Target, a cobalamin-dependent methionine synthase-like protein from Aminicella lysinilytica (possibly one domain of it): MKKKILRITEQELHRQAESIFIKACGFDLSKEKDRRMMATARAVWSQEYEGREFPAIIGSFGADTFADGIVDLGDGPISCNIFEGIPEDAVSEVYAFTLTAGEYSIDSDSDMMGYVYADIWGTSYVEAASEYVKSLIDSGIGSGLTLSPEFGPGYFGIPVENTRKLADILRADDIGIQVNDGGLLIPQKSCASIMFAFHDFQLDAPAACVTCQGAKGGCKFCNITKK

Starting binder, a 124-residue nanobody: QVQLQESGGGLVQAGESLRLSCAASGGTFSIYSMGWFRQAPGKEREFVASIKWNGTPLYAMDFVKGRFTISRDNSKNTLYLQMNSLKPEDTAVYYCAASGRRFITPFPYLYDYWGQGTQVTVSS

The site spanned the target's helices around A24 and M112–T123, plus patches around G154, L184 and Q188. The binder reached it mainly through its three CDR loops. Numbering runs sequentially along each chain, not by an antibody scheme. All structures and binding outcomes here were computed, and none was measured.

## Mutant 1: S30D and Y109L

Following S30D and Y109L, the complex showed severely impaired predicted binding. Binder S30 in CDR1 had grazed target V160 and L184, while Y109 in CDR3 had hydrogen-bonded to the backbone of target C25. Leucine cannot make that side-chain bond, but the mutant had no reliable pose, so the cause remained open.

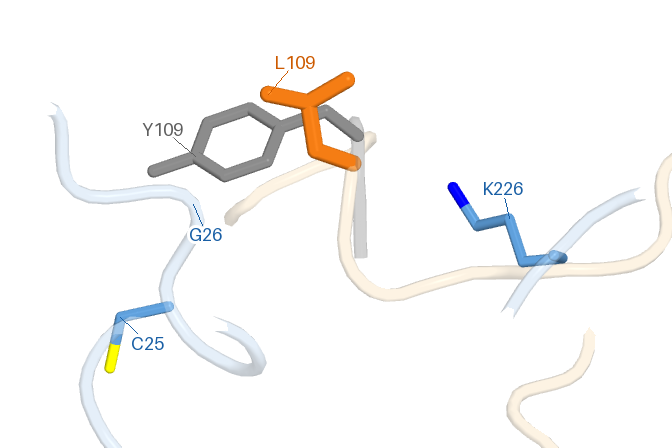
Y109L laid onto the earlier design's pose near target C25, G26 and K226, with the old side chain gray, the new one orange and target residues blue. Each close-up shows one of several predicted models, with close polar atoms joined by dashes; a bond that most other predictions lack is treated as absent in the text.

## Mutant 2: K52R

Logged K52R. Predicted affinity for the target: worsened. Like the lysine, arginine at this CDR2 position hydrogen-bonded to target Y104, Y115 and Q188 and formed a salt bridge with D119. These preserved contacts did not explain the decline.

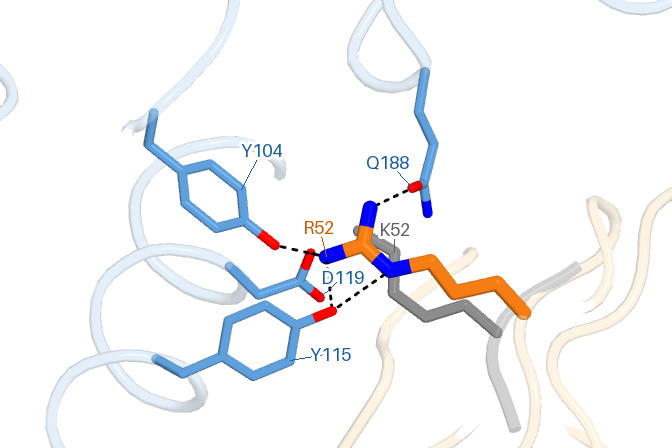
K52R beside target Y104, Y115, D119 and Q188.

## Mutant 3: N54D and F103Y

In our computational screen, N54D with F103Y was predicted to strengthen binding. Binder position 54 in CDR2 made no stable contact before or after. In CDR3, Y103 kept the phenylalanine's packing against target A24, I120 and T123, though not D119, and binder W53 gained a hydrogen bond to target Q188. Neither edit could be credited alone, and both entered the running best.

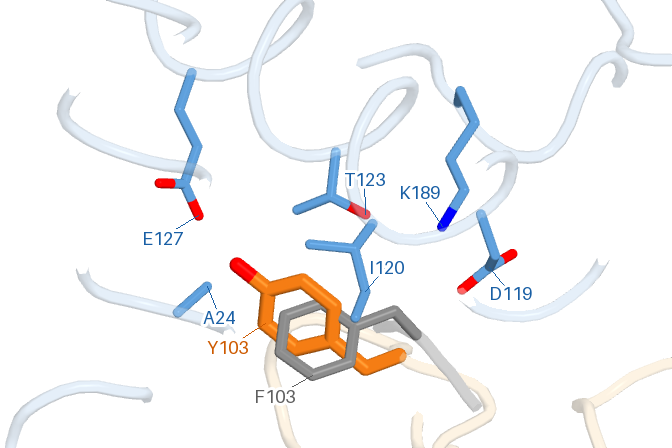
F103Y among target A24, D119, I120, T123, E127 and K189.

## Mutant 4: L110F

Here L110F sharply lowered predicted binding. The CDR3 leucine had rested against target A24, and the phenylalanine mutant could not be docked with confidence. A larger, rigid ring may not have fitted against that helix.

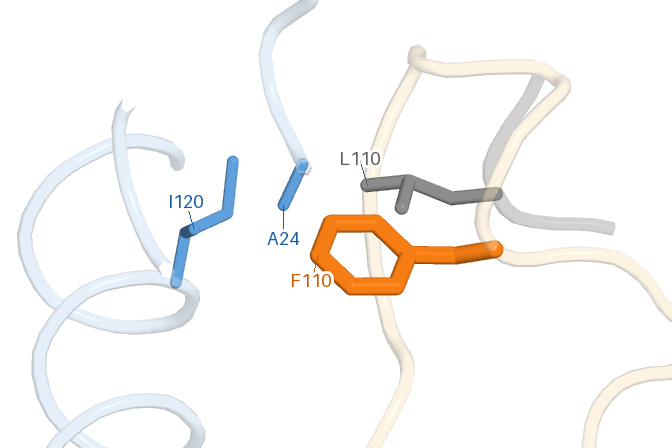
L110F near target A24 and I120.

## Mutant 5: L58I and Y113R

Following L58I and Y113R, predicted binding was essentially unchanged. In CDR2, I58 kept the leucine's contact with target M112 and added Y115. In CDR3, R113 lost the tyrosine's hydrogen bond to the backbone of target C209 and only brushed T211. Gains and losses may have cancelled, and neither edit was kept.

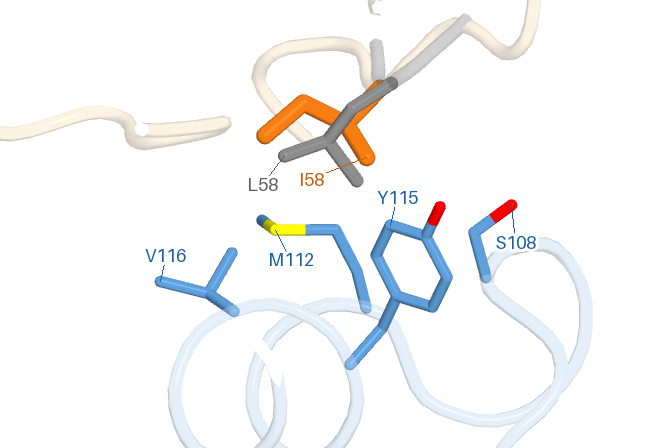
L58I beside target S108, M112, Y115 and V116.

## Mutant 6: R101L and Y103L

Logged R101L and Y103L, both in CDR3. Predicted affinity: worsened. Binder R101 had lain against target V210, whereas L101 hardly reached the target. L103 still met target I120 and T123 but lost A24, suggesting that a ring spanned these helices better. Either edit could have been responsible, and both were dropped.

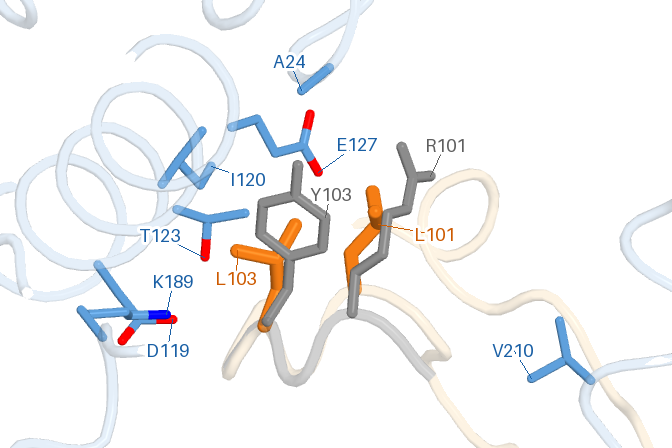
Y103L and R101L near target A24, I120, T123, E127 and V210.

## Mutant 7: Y109R

In our computational screen, Y109R was predicted to strengthen binding. In the running best, binder Y109 only skimmed target K23 and A24, but arginine settled against target C25 and G26. Its long, flexible side chain probably reached this helix end more easily, where a positive charge can suit exposed backbone carbonyls. The edit was carried forward.

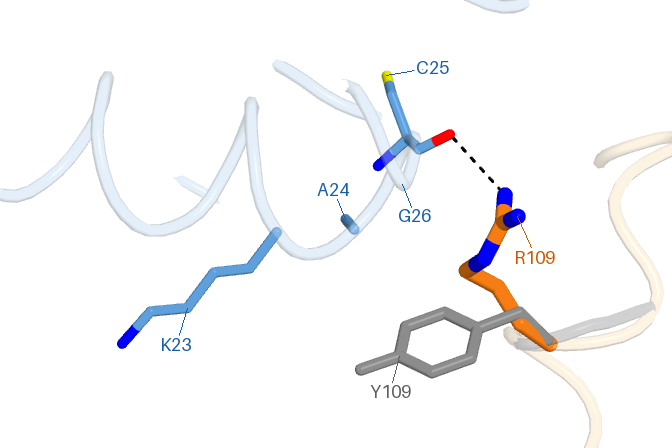
Y109R beside target K23, A24, C25 and G26.

## Mutant 8: K52N and G100T

Here K52N with G100T kept predicted binding about level. Binder N52 hydrogen-bonded to target Q188 but gave up the lysine's bonds to Y104 and Y115 and its salt bridge with D119. In CDR3, T100 preserved the glycine's backbone hydrogen bond to target Y155. The salt bridge seemed dispensable, unless the threonine offset its loss. The running best stayed as it was.

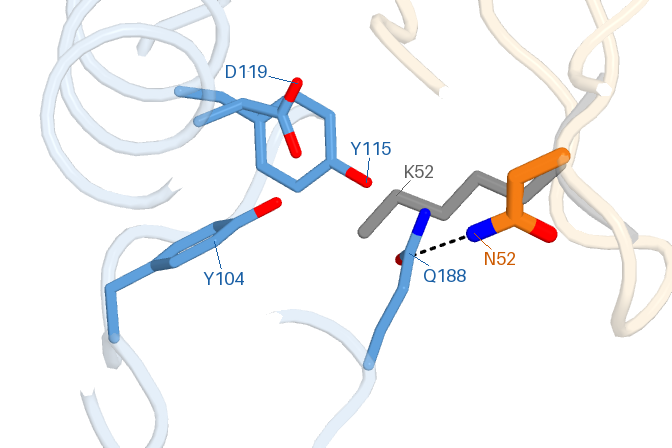
K52N beside target Y104, Y115, D119 and Q188.

## Mutant 9: G26V and K52I

Following G26V and K52I, the complex showed impaired predicted binding. Binder G26 in CDR1 had lightly touched target Q213 and G214, and valine made no lasting contact. Binder I52 lost the lysine's polar bonds and merely grazed target Q188. A nonpolar side chain plausibly suited this polar cluster poorly, though G26V may have contributed.

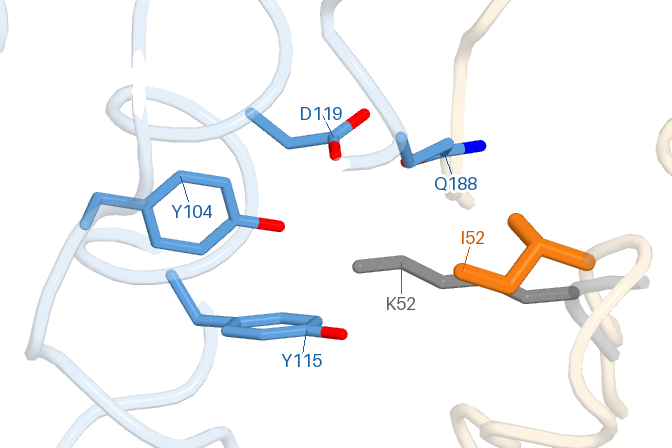
K52I beside target Y104, Y115, D119 and Q188.

## Mutant 10: G26S and I31E

Logged G26S and I31E, both in CDR1. Predicted affinity: greatly worsened. Binder S26 found no stable contact. Binder I31 had nestled against target G154, Y155 and L184, whereas E31 met only V160, and binder G100 lost its backbone bond to Y155. Placing a charge on this largely nonpolar patch was the likelier cause, although it was not tested alone.

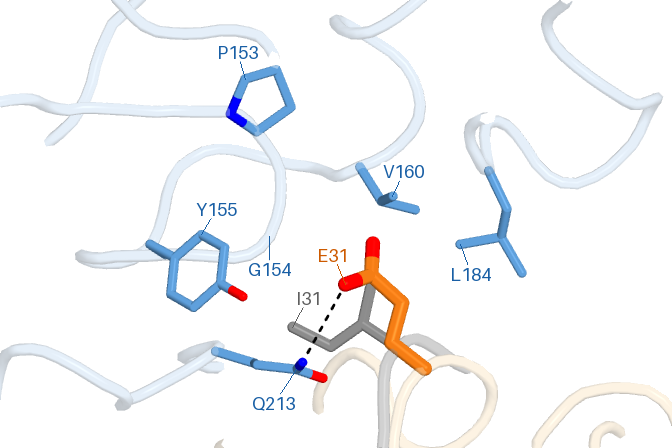
I31E near target G154, Y155, V160 and L184.

## Mutant 11: L58I and G100T

In our computational screen, L58I with G100T was predicted to strengthen binding. Binder I58 packed against target M112 and Y115, as leucine by then did. Binder T100 kept the backbone bond to target Y155 and added a contact with T211. Elsewhere, binder F107 reached target Y117 and binder Y113 hydrogen-bonded to T211.

Each edit had appeared in a neutral pair, so the earlier partners may have masked a benefit, or these two may have worked together. Both joined the running best.

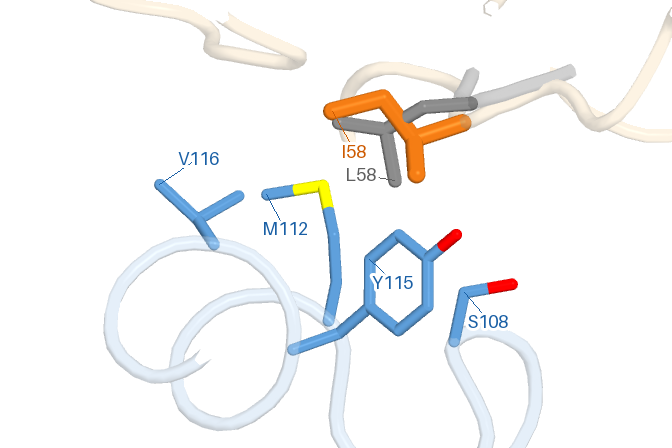
L58I beside target S108, M112, Y115 and V116.

## Mutant 12: Y32W and Y113F

Here Y32W with Y113F held predicted binding roughly steady. In CDR1, W32 lost the tyrosine's faint contact with target T211. Binder F113, lacking a hydroxyl, lost the hydrogen bond to T211 and most of the packing there, so that bond appeared to matter little. Neither edit was retained.

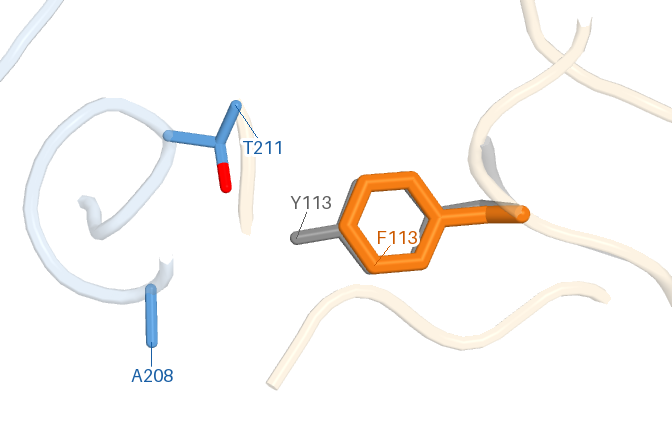
Y113F near target A208 and T211.

## Mutant 13: Y103Q and L110I

Following Y103Q and L110I, predicted binding was greatly impaired. Binder Q103 gained a hydrogen bond to target T123 but no longer covered A24 or I120. Binder I110 kept target A24 and lost I120. Both edits thus withdrew from the same hydrophobic residue, and the new polar bond apparently could not compensate.

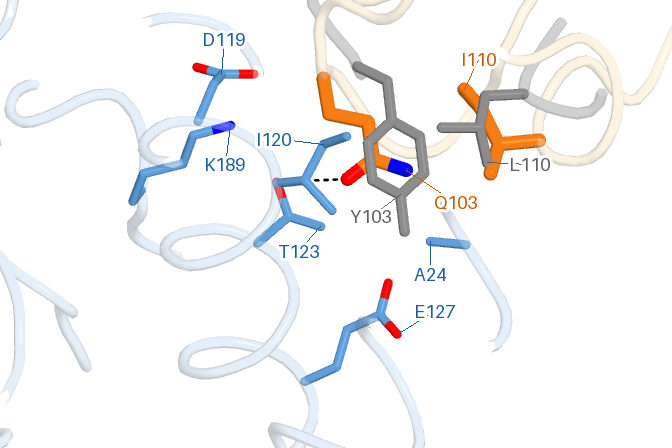
Y103Q and L110I near target A24, D119, I120 and T123.

## Mutant 14: I58E and T100A

Logged I58E and T100A. Predicted affinity: greatly worsened. Binder I58 had covered target M112 and Y115, and binder T100 had met Y155 and T211. No trustworthy pose emerged for the mutant. Since glycine had been tolerated at position 100, a charge facing the target's methionine and tyrosine was the more plausible cause.

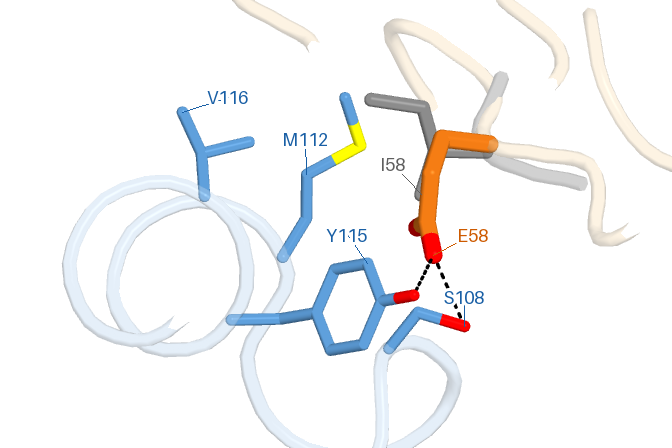
I58E near target S108, M112, Y115 and V116.

## What the target favors

Mutant 11 was the best design overall, carrying N54D, L58I, G100T, F103Y and Y109R. Its modelled interface was confident, and its predicted binding was far better than the start's.

Final sequence: QVQLQESGGGLVQAGESLRLSCAASGGTFSIYSMGWFRQAPGKEREFVASIKWDGTPIYAMDFVKGRFTISRDNSKNTLYLQMNSLKPEDTAVYYCAASTRRYITPFPRLYDYWGQGTQVTVSS

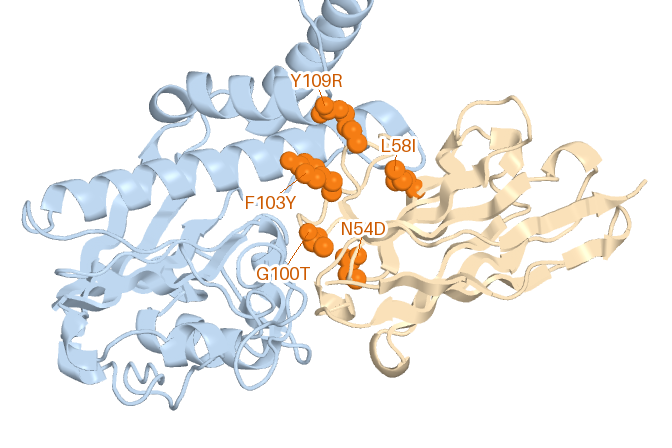
The whole final complex, with the target pale blue, the binder pale orange and the side chains that differ from the start as orange spheres.

The predictions favored hydrophobic coverage of the target's helices, with an aromatic ring at binder position 103 and leucine at 110, both against target A24 and I120. Binder I104, P106 and F107, never edited, extended this coverage along target M113–I120. Aliphatic side chains suited binder position 31, against target G154, Y155 and L184, and position 58, against M112 and Y115. Binder W53, also unedited, covered target L184, I186 and Q188.

Among the polar positions, the predictions favored binder R109, which in the final model hydrogen-bonded to the backbone of target K23 and A24. They also favored lysine at binder position 52, by target Y104 and Y115, and, alongside I58, threonine at 100, by target Y155 and T211. Binder positions 32 and 113 appeared more forgiving.

The clearest substitutions to avoid were binder L110F and K52R, each predicted to weaken binding on its own. Evidence from paired edits also argued against acidic residues at binder positions 31 and 58, isoleucine at 52, and loss of the ring at 103.